Designing an antibody Fv against ribosomal protein bS20

A glutamine at the end of a helix, just before a short glycine-aspartate turn, is the landmark of this site, offering an amide that can both donate and accept hydrogen bonds. It belongs to the target, small ribosomal subunit protein bS20 from Verrucomicrobiota. All structures and binding effects here are computed with a model, and none is measured.

Target sequence: MANIRSSEKSIRKTKTRTLQNQVKKSRIRTLRKKVLAAVAQGDNALAQQCYNEFSSAADKAAKSSTIHKNTASRLKSRVASQLSKSTAAN

Starting Fv: VH: QVQLQQSGPRLVRPSQTLSLTCAISGDSGDSELEWYSWIRQSPSRGLEWLGRTSYDDDWDNEYAVSVKSRITVNPDTSRNQFTLQLNSVTPEDTALYYCARHALGYSGRLDHYWGQGTLVTVSS VL: QSALTQPASVSGSPGQSITISCTGTSSDVRGNRGVTWYQQHPDKAPKVLLYYNSKRPSGVSSRFSGSKSGNTASLTISGLQAEDQADYHCSSGHTNFGYVFGGGTKLTVL

In silico complex, binder last:
């Protein structure tokens, strides 16, 4: 059966136990959605702009230990791959 | 293969609520982002996007301005389906209604799936 | 009515190439946003031919190609065949996952 949920698992599994950590993870998810929405609209300029903001938020969360450095790197790489595939399609 | 099967009444009286259901079946694999839309088609307005629901930690909806006060799109994850409710219908809501699923895959492909269409007539 | 303008009809003979335009009537079809093209035969749901202006889904013939310049997207059908006779629609994003559609173009194969 087709699944109507999307991939949210990796962010939730890195949760490290404070309200500040939860707020930073929620911001990361919001920014990721903005990048992916721009990709889905074929708006490569907006997607790159939103990616820069997303990447900065992921790095800051890793620096403050809200998420592990390896998790931040994996999130950034996965979203960057979508951006790269979208720009190659044009 | 993913299939979208629509169901619901084909005749609705003015002032009543139009309710349609879209059931999703088949194996689409994993996707990075997906959302579920309702679109209608009439000779006078052509294709018209009505609204969608999508999941990102919570279900999030967006509706076209023209119907925003009357429309609700609801997911039902337990039955792998989503619904359209359009309140206070008039004959201007007579149209062929489609459901659609969009999925951004990890390969970067954007997949599009459409239901078969349901002709709904609003008349006394 | 529609934010995207398409010609109401076009025609061509078998073997010819034809082009259908899709032009934003405002800044909705900006240079940044991708256009999706649909083919619709009578009594059938629309089928996606192209997305992101020019990307073909699996199973779509290479006779269908697309481009975009400024606020105008173009669908080109080469080697026109009788089964290409259908309605053709374009769409572009206007909100988060929302769409606007063109008015549609009826293609007649002579």
């Amino acid at each position: 059966m087709a699944n109507i949920r999307s991939s949210e698992k990796s962010i939730r599994k890195t949760k490290t136990r404070t309200l500040q950590n939860q707020v930073k993870k929620s911001r990361i998810r919001t920014l990721r959605k903005k990048v992916l929405a721009a990709v889905a609209q074929g708006d490569n300029a907006l997607a790159q702009q939103c990616y820069n903001e997303f990447s900065s938020a992921a790095d800051k969360a890793a620096k403050s230990s809200t998420i592990h450095k390896n998790t931040a790197s994996r999130l950034k790489s996965r979203v960057a791959s979508q951006l790269s595939k979208s720009t190659a399609a044009n | 293969q993913v299939q979208l099967q629509q169901s619901g009444p084909r005749l609705v009286r003015p002032s009543q609520t139009l309710s349609l259901t879209c059931a999703i079946s088949g194996d689409s694999g994993d996707s990075e982002l997906e959302w579920y839309s309702w679109i209608r088609q009439s000779p006078s307005r052509g294709l018209e996007w009505l609204g969608r629901t999508s999941y990102d930690d919570d279900w999030d909806n967006e509706y076209a301005v023209s119907v925003k006060s009357r429309i609700t799109v609801n997911p039902d994850t337990s039955r792998n389906q989503f619904t359209l409710q359009l309140n206070s219908v008039t004959p201007e809501d007579t149209a062929l209604y489609y459901c659609a699923r969009h999925a951004l895959g990890y390969s970067g492909r954007l997949d599009h799936y459409w239901g078969q269409g349901t002709l709904v007539t609003v008349s006394s | 009515q529609s934010a995207l303008t398409q010609p109401a009809s076009v025609s061509g003979s078998p073997g010819q190439s034809i082009t259908i335009s899709c032009t934003g009537t405002s800044s909705d079809v900006r240079g940044n946003r991708g256009v999706t093209w649909y083919q619709q035969h009578p009594d059938k749901a629309p089928k996606v031919l192209l997305y992101y202006n020019s990307k073909r889904p699996s199973g779509v013939s290479s006779r269908f190609s697309g481009s975009k310049s400024g606020n105008t997207a173009s669908l080109t059908i080469s080697g026109l065949q009788a089964e290409d006779q259908a309605d053709y629609h374009c769409s572009s994003g206007h909100t988060n996952f929302g769409y606007v559609f063109g008015g549609g173009t009826k293609l007649t194969v002579l």

H: and L: mark the binder's heavy and light chains, and residues without a prefix, like that glutamine, Q41, are the target's. Numbering is sequential along each chain and follows no antibody scheme. Each mutant is built on and compared with the reference, meaning the best design so far.

H:Y106F removes the hydroxyl from a CDR-H3 tyrosine whose backbone hydrogen-bonds to K85. The modelled interaction gets weaker, and the mutant cannot be placed reliably on the target. Phenylalanine has the same backbone, so that bond alone doesn't explain the loss.

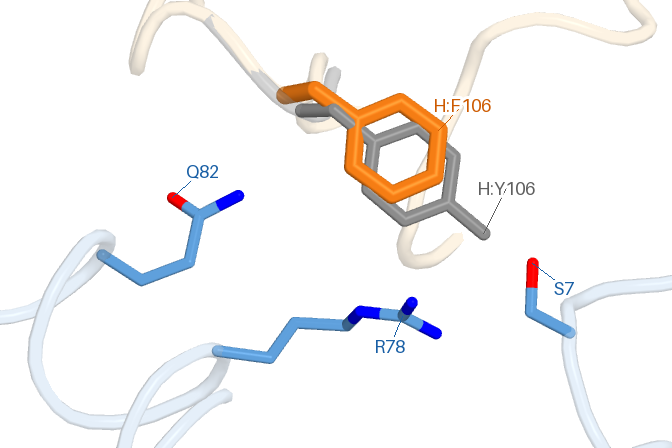
H:Y106F overlaid on the reference pose near S7, R78 and Q82, with the old side chain gray, the new one orange and target residues blue. Dashes in these pictures mark polar contacts in a single prediction; only those that persist from model to model count as bonds in the text.

H:L104V shortens a CDR-H3 leucine that rests against Q82. The result is a weaker modelled interaction, with no dependable pose. Valine is still hydrophobic, but it branches closer to the backbone and may lack the reach this position needs.

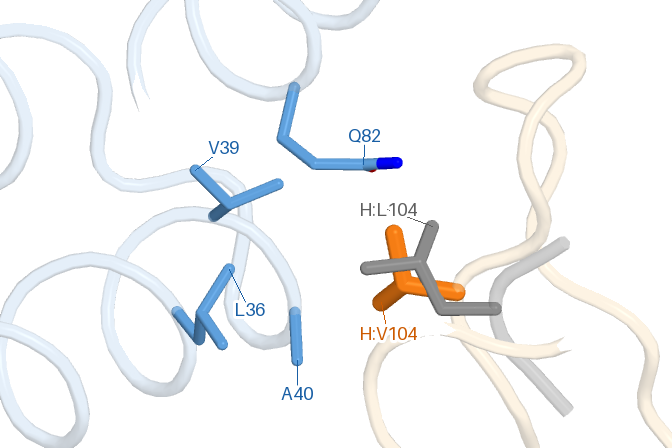
H:L104V beside target residues L36, V39, A40 and Q82.

H:L33S/L:Y52E changes both chains. The CDR-H1 leucine touches L36, while the CDR-L2 tyrosine lies against V39, A40 and G42 and hydrogen-bonds to the V39 backbone. Together the replacements weaken the modelled interaction and leave the pose uncertain. Both put polar groups against a largely nonpolar surface, a plausible cost, though neither can be blamed individually.

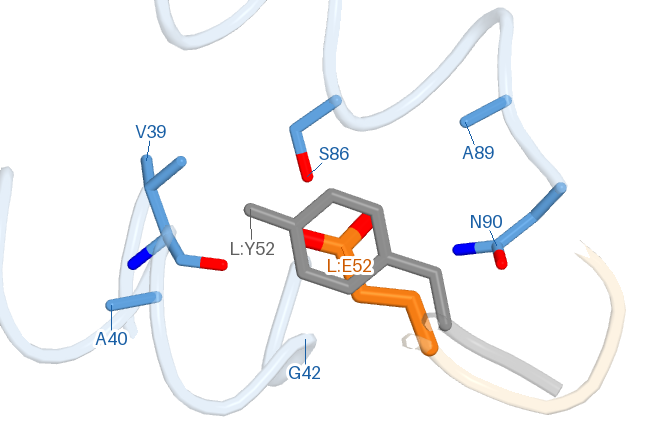
L:Y52E overlaid on the reference pose, with V39, A40, G42 and S86.

H:L33V/H:Y55K puts valine in place of the same leucine on L36, and lysine in place of a CDR-H2 tyrosine with no stable target contact. The modelled interaction is about as strong as before, so the reference stays. In a shifted pose, the valine still touches L36 and the lysine finds no lasting partner. The salt bridge to K33 passes from H:D60 to H:D56, H:L104 reaches A40, and the H:F97-equivalent position is not involved: it is the backbone of L:F97 that gains a bond to Q41. A smaller hydrophobe seems acceptable at H:33, at least in this pairing.

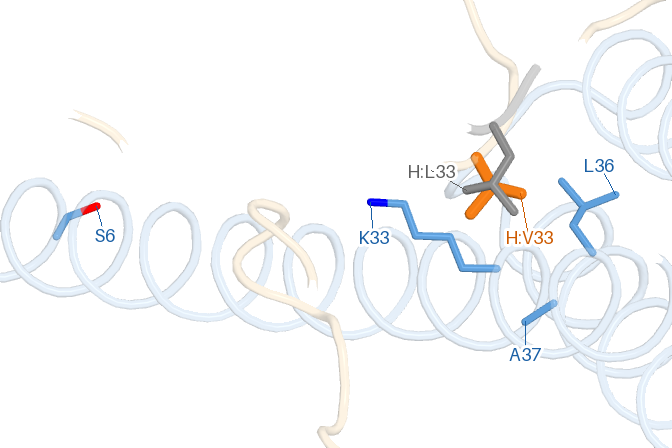
H:L33V with target residues K33, L36 and A37.

H:W35R exchanges the CDR-H1 tryptophan that sits on A40 for arginine. This weakens the modelled interaction, and no trustworthy pose emerges. An alanine methyl group offers nothing to offset a buried charge, which may be the difficulty.

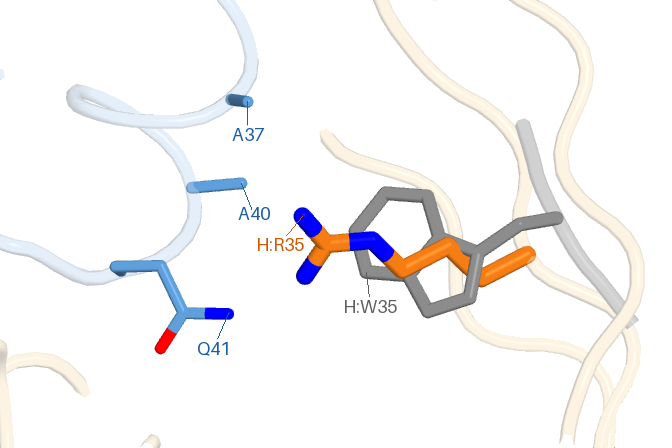
H:W35R overlaid on the reference pose, next to A37, A40 and Q41.

H:L104S returns to the leucine against Q82 with a small polar residue. The modelled interaction comes out weaker, with the binder's placement unresolved. Serine and valine differ in polarity but are both shorter than leucine, so lost reach is a reasonable shared explanation.

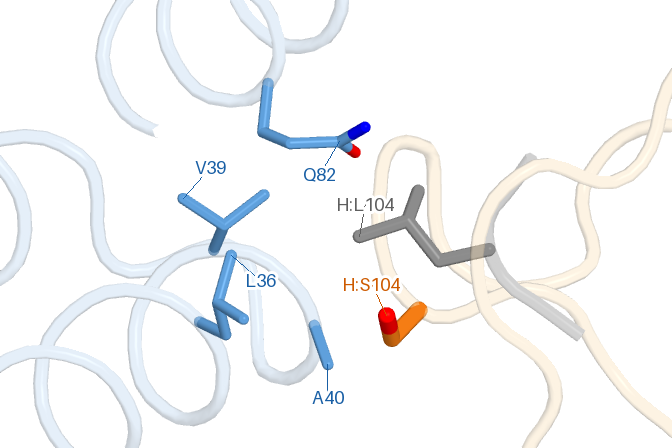
H:L104S facing L36, V39, A40 and Q82.

L:G93N adds a side chain to a CDR-L3 glycine whose backbone hydrogen-bonds to Q41. The modelled interaction loses strength. There is no reliable pose to inspect, but the new amide may be hard to accommodate without a hydrogen-bonding partner of its own.

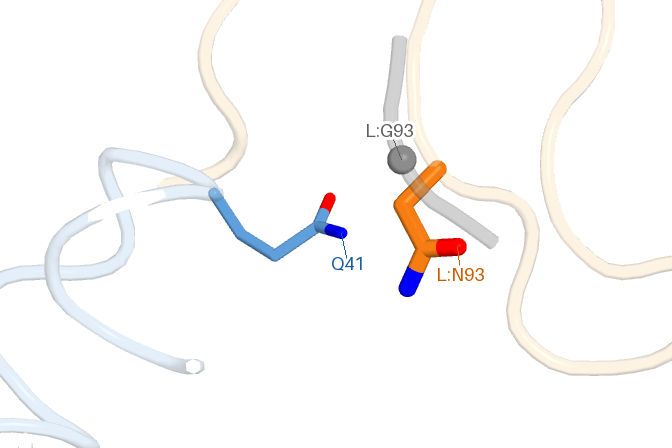
L:G93N overlaid on the reference pose beside Q41.

H:E34W puts a large aromatic ring in place of a CDR-H1 glutamate that has no persistent contact with the target. The mutant has a weaker modelled interaction and an uncertain pose. Direct contacts don't explain this, though an effect on the loop's shape is possible.

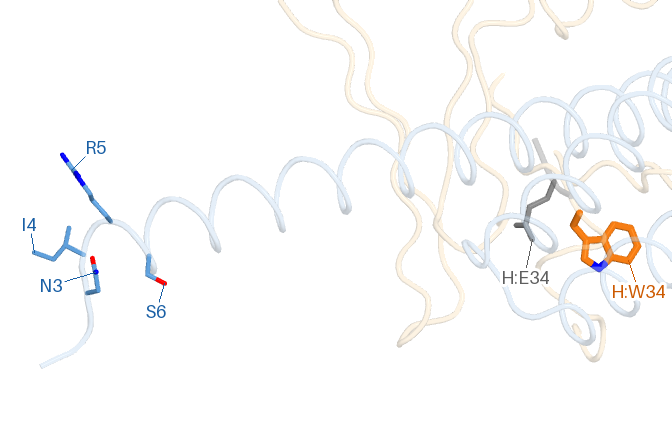
H:E34W with target residues N3, I4, R5 and S6.

L:G93P gives proline to the glycine that bonds to Q41 through its backbone. The modelled interaction gets stronger, and this mutant becomes the reference. The original bond gives way to ring contacts with Q41 and D43, while L:F97 now touches Q41 and makes a backbone hydrogen bond to it. Since asparagine had the opposite effect, simply filling space is unlikely to be enough. Proline probably helps by combining a compact nonpolar surface with a restrained backbone.

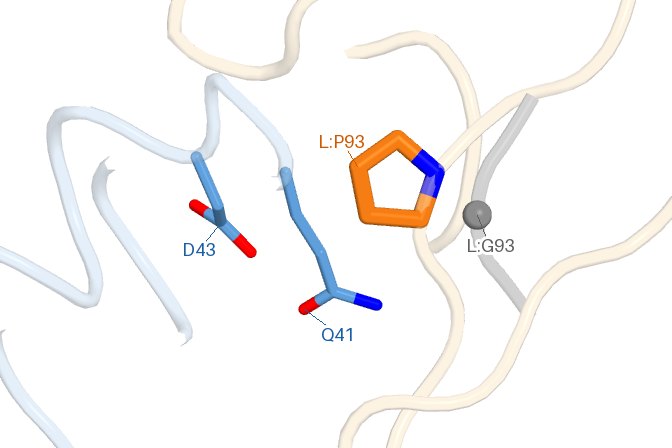
L:G93P next to Q41 and D43.

H:E32G strips the side chain from a CDR-H1 glutamate that forms a salt bridge with R32, lies against L36 and Q82, and hydrogen-bonds to Q82. Without it the modelled interaction is weaker and the pose cannot be trusted. The glutamate probably ties two helical stretches of the target to one loop, and glycine may loosen that loop as well.

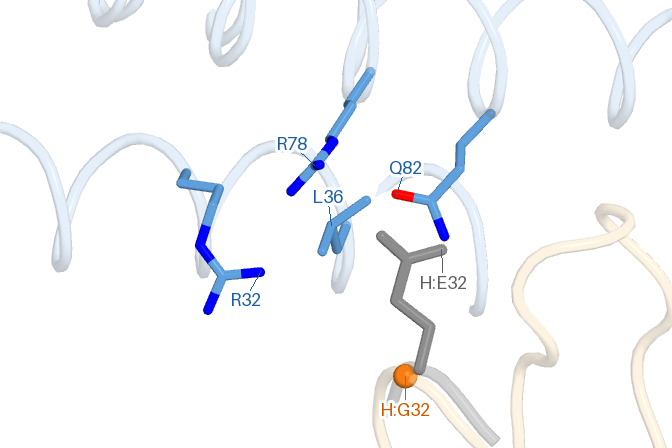
H:E32G among R32, L36, R78 and Q82.

H:W35L/H:D60W removes one tryptophan and introduces another. In the current reference, H:W35 contacts A37, A40 and Q41, and H:D60 in CDR-H2 forms a salt bridge with K33. The pair strengthens the modelled interaction and is carried forward. The pose shifts, with the leucine keeping the A40 contact and the new tryptophan lying across K33, K34 and A37. Lysines have long hydrocarbon stems, so packing a ring there could repay the lost salt bridge. Leucine, unlike the earlier arginine, also keeps H:35 nonpolar. Neither replacement is tested alone, so the credit belongs to the pair.

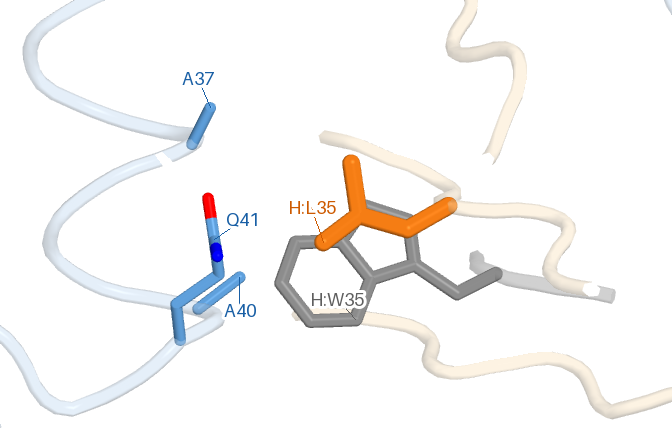
H:W35L beside A37, A40 and Q41.

L:K55R alters a CDR-L2 lysine that hydrogen-bonds to the backbones of K85 and A88 and touches N90, the target's C-terminal residue. The modelled interaction holds about level, and the lysine stays. Arginine retains only the K85 bond, and neighbouring L:S54 loses its backbone bond to N90. These contacts at the end of the chain may contribute little.

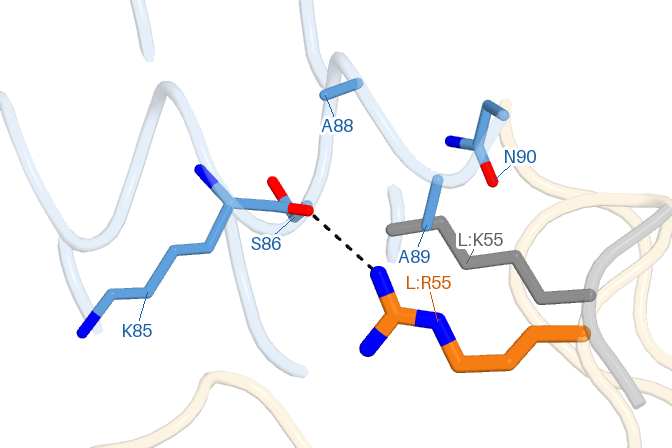
L:K55R near K85, A88 and N90.

L:K55Y replaces the same lysine, with its links to K85, A88 and N90, by an uncharged aromatic residue. There is little change in the modelled interaction, and the reference is kept. The pose shifts, the tyrosine bonds to the K85 backbone, and both it and L:Y52 touch A89, while the L:S54 bond to N90 is lost. A positive charge appears unnecessary here.

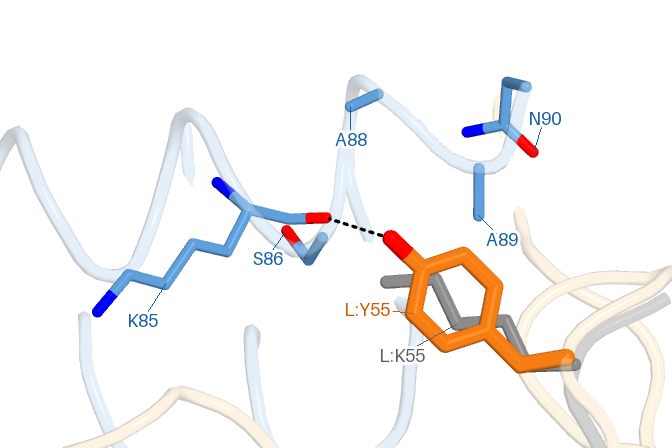
L:K55Y near K85, A88, A89 and N90.

H:L104T/L:G31I combines a replacement of the CDR-H3 leucine, now nestled against L36, V39 and Q82, with one at a CDR-L1 glycine that has no stable contact. The modelled interaction becomes far weaker, with no credible pose. A short threonine at H:104 fits the pattern of valine and serine, but isoleucine could also distort CDR-L1, and the two effects cannot be separated.

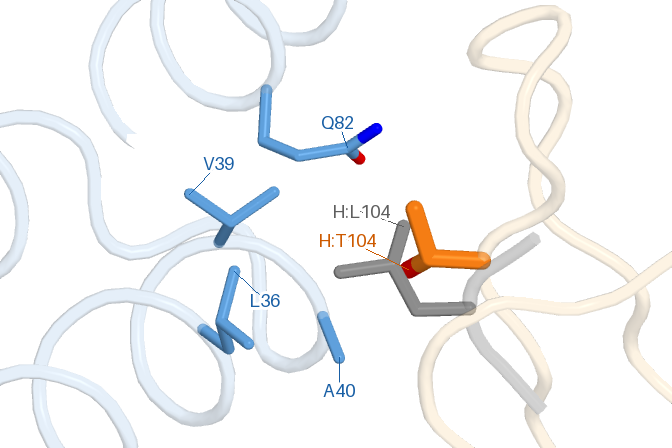
H:L104T with L36, V39, A40 and Q82.

L:G34L adds a hydrophobic side chain to a CDR-L1 glycine that, in this reference, shares a backbone-to-backbone hydrogen bond with G42. A stronger modelled interaction makes this the new reference. The bond survives, the leucine packs against G42, S86 and N90, and L:Y52 gains contact with A89. The leucine probably fills a gap between the target's turn and its C-terminal end. That apparently outweighs losing the H:L104 contact with V39 and the bonds from L:S54 to N90 and L:K55 to K85.

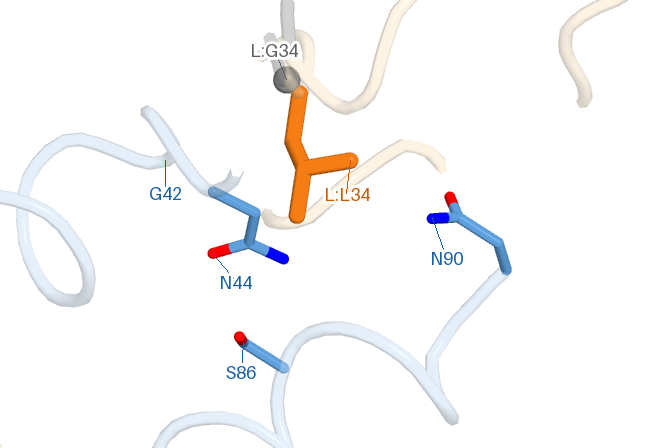
L:G34L among G42, N44, S86 and N90.

L:N32Y enlarges a CDR-L1 asparagine that lies against N44 and A45 and pairs with both through backbone hydrogen bonds. The modelled interaction weakens, so the asparagine stays. Tyrosine makes no lasting target contact, and L:Y52 loses A89. The ring likely does not fit where the two backbones meet, which shows how even backbone bonds can depend on the side chain.

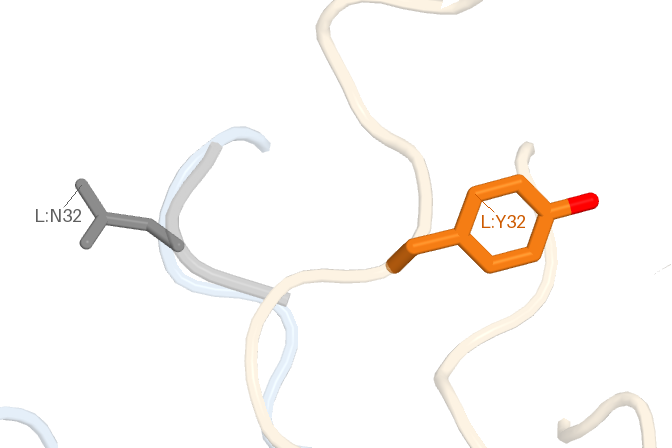
L:N32Y, with the earlier binder overlaid on the mutant's pose.

H:H102I swaps a CDR-H3 histidine with no consistent target contact for isoleucine. The modelled interaction gains strength, and the replacement joins the reference. Isoleucine only grazes A40, but H:L104 regains V39 and L:L34 now reaches N44. The benefit may therefore be indirect, through better seating of the surrounding loops.

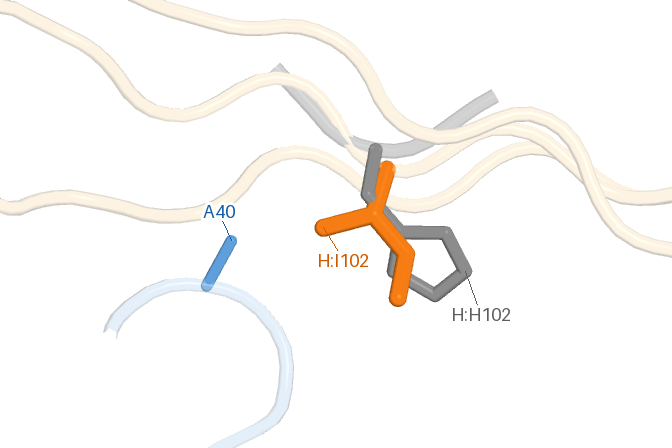
H:H102I near A40.

L:R33S shortens a CDR-L1 arginine that rests on D43 and forms a salt bridge with it. The modelled interaction is essentially unchanged, and the reference keeps its arginine. Serine just brushes G42 and N90, while L:R30 takes over the salt bridge to D43, which may compensate. L:N32 trades its backbone-to-backbone bonds with N44 and A45 for another bond from its backbone to N44, and H:W60 loses A37.

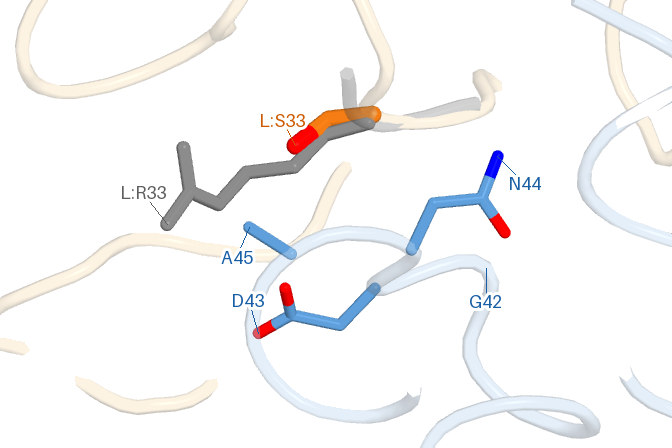
L:R33S alongside G42, D43, N44 and A45.

The best design overall is H:W35L/H:D60W/H:H102I/L:G34L/L:G93P. Its modelled interaction is far stronger than that of the starting Fv, and its interface is predicted with confidence.

Final Fv: VH: QVQLQQSGPRLVRPSQTLSLTCAISGDSGDSELELYSWIRQSPSRGLEWLGRTSYDDDWWNEYAVSVKSRITVNPDTSRNQFTLQLNSVTPEDTALYYCARIALGYSGRLDHYWGQGTLVTVSS VL: QSALTQPASVSGSPGQSITISCTGTSSDVRGNRLVTWYQQHPDKAPKVLLYYNSKRPSGVSSRFSGSKSGNTASLTISGLQAEDQADYHCSSPHTNFGYVFGGGTKLTVL

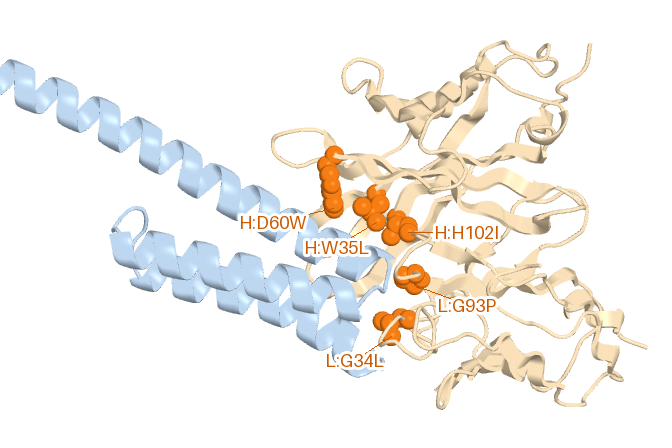
The whole final complex, with the target pale blue, the binder pale orange and side chains that differ from the start as orange spheres.

For this target, the predictions favor nonpolar cover along the helix face from K33 to Q41. That means leucine or possibly valine at H:33, leucine at H:35 paired with tryptophan at H:60, and isoleucine at H:102 in support. H:104 appears to need leucine's length to reach L36, V39 and Q82. Polar anchors surround this patch: H:E32 holds R32 and Q82, H:R52 hydrogen-bonds to Q41, and the CDR-H3 backbone bonds to Q82 and K85.

At the turn after Q41, the predictions favor close backbone pairing with snug side chains: asparagine at L:32 against N44 and A45, leucine at L:34 between G42 and the C-terminal end, and proline at L:93 against G42 and D43. Tyrosine at L:52, which links V39 to S86 and A89, is worth keeping, though it is never replaced alone. L:55 and L:33 look more forgiving. The predictions argue against shortening H:104, putting arginine at H:35, making H:33 and L:52 more polar together, or removing the H:E32 side chain. They also disfavor tyrosine at L:32, asparagine at L:93 and, for reasons the contacts leave open, tryptophan at H:34 and phenylalanine at H:106.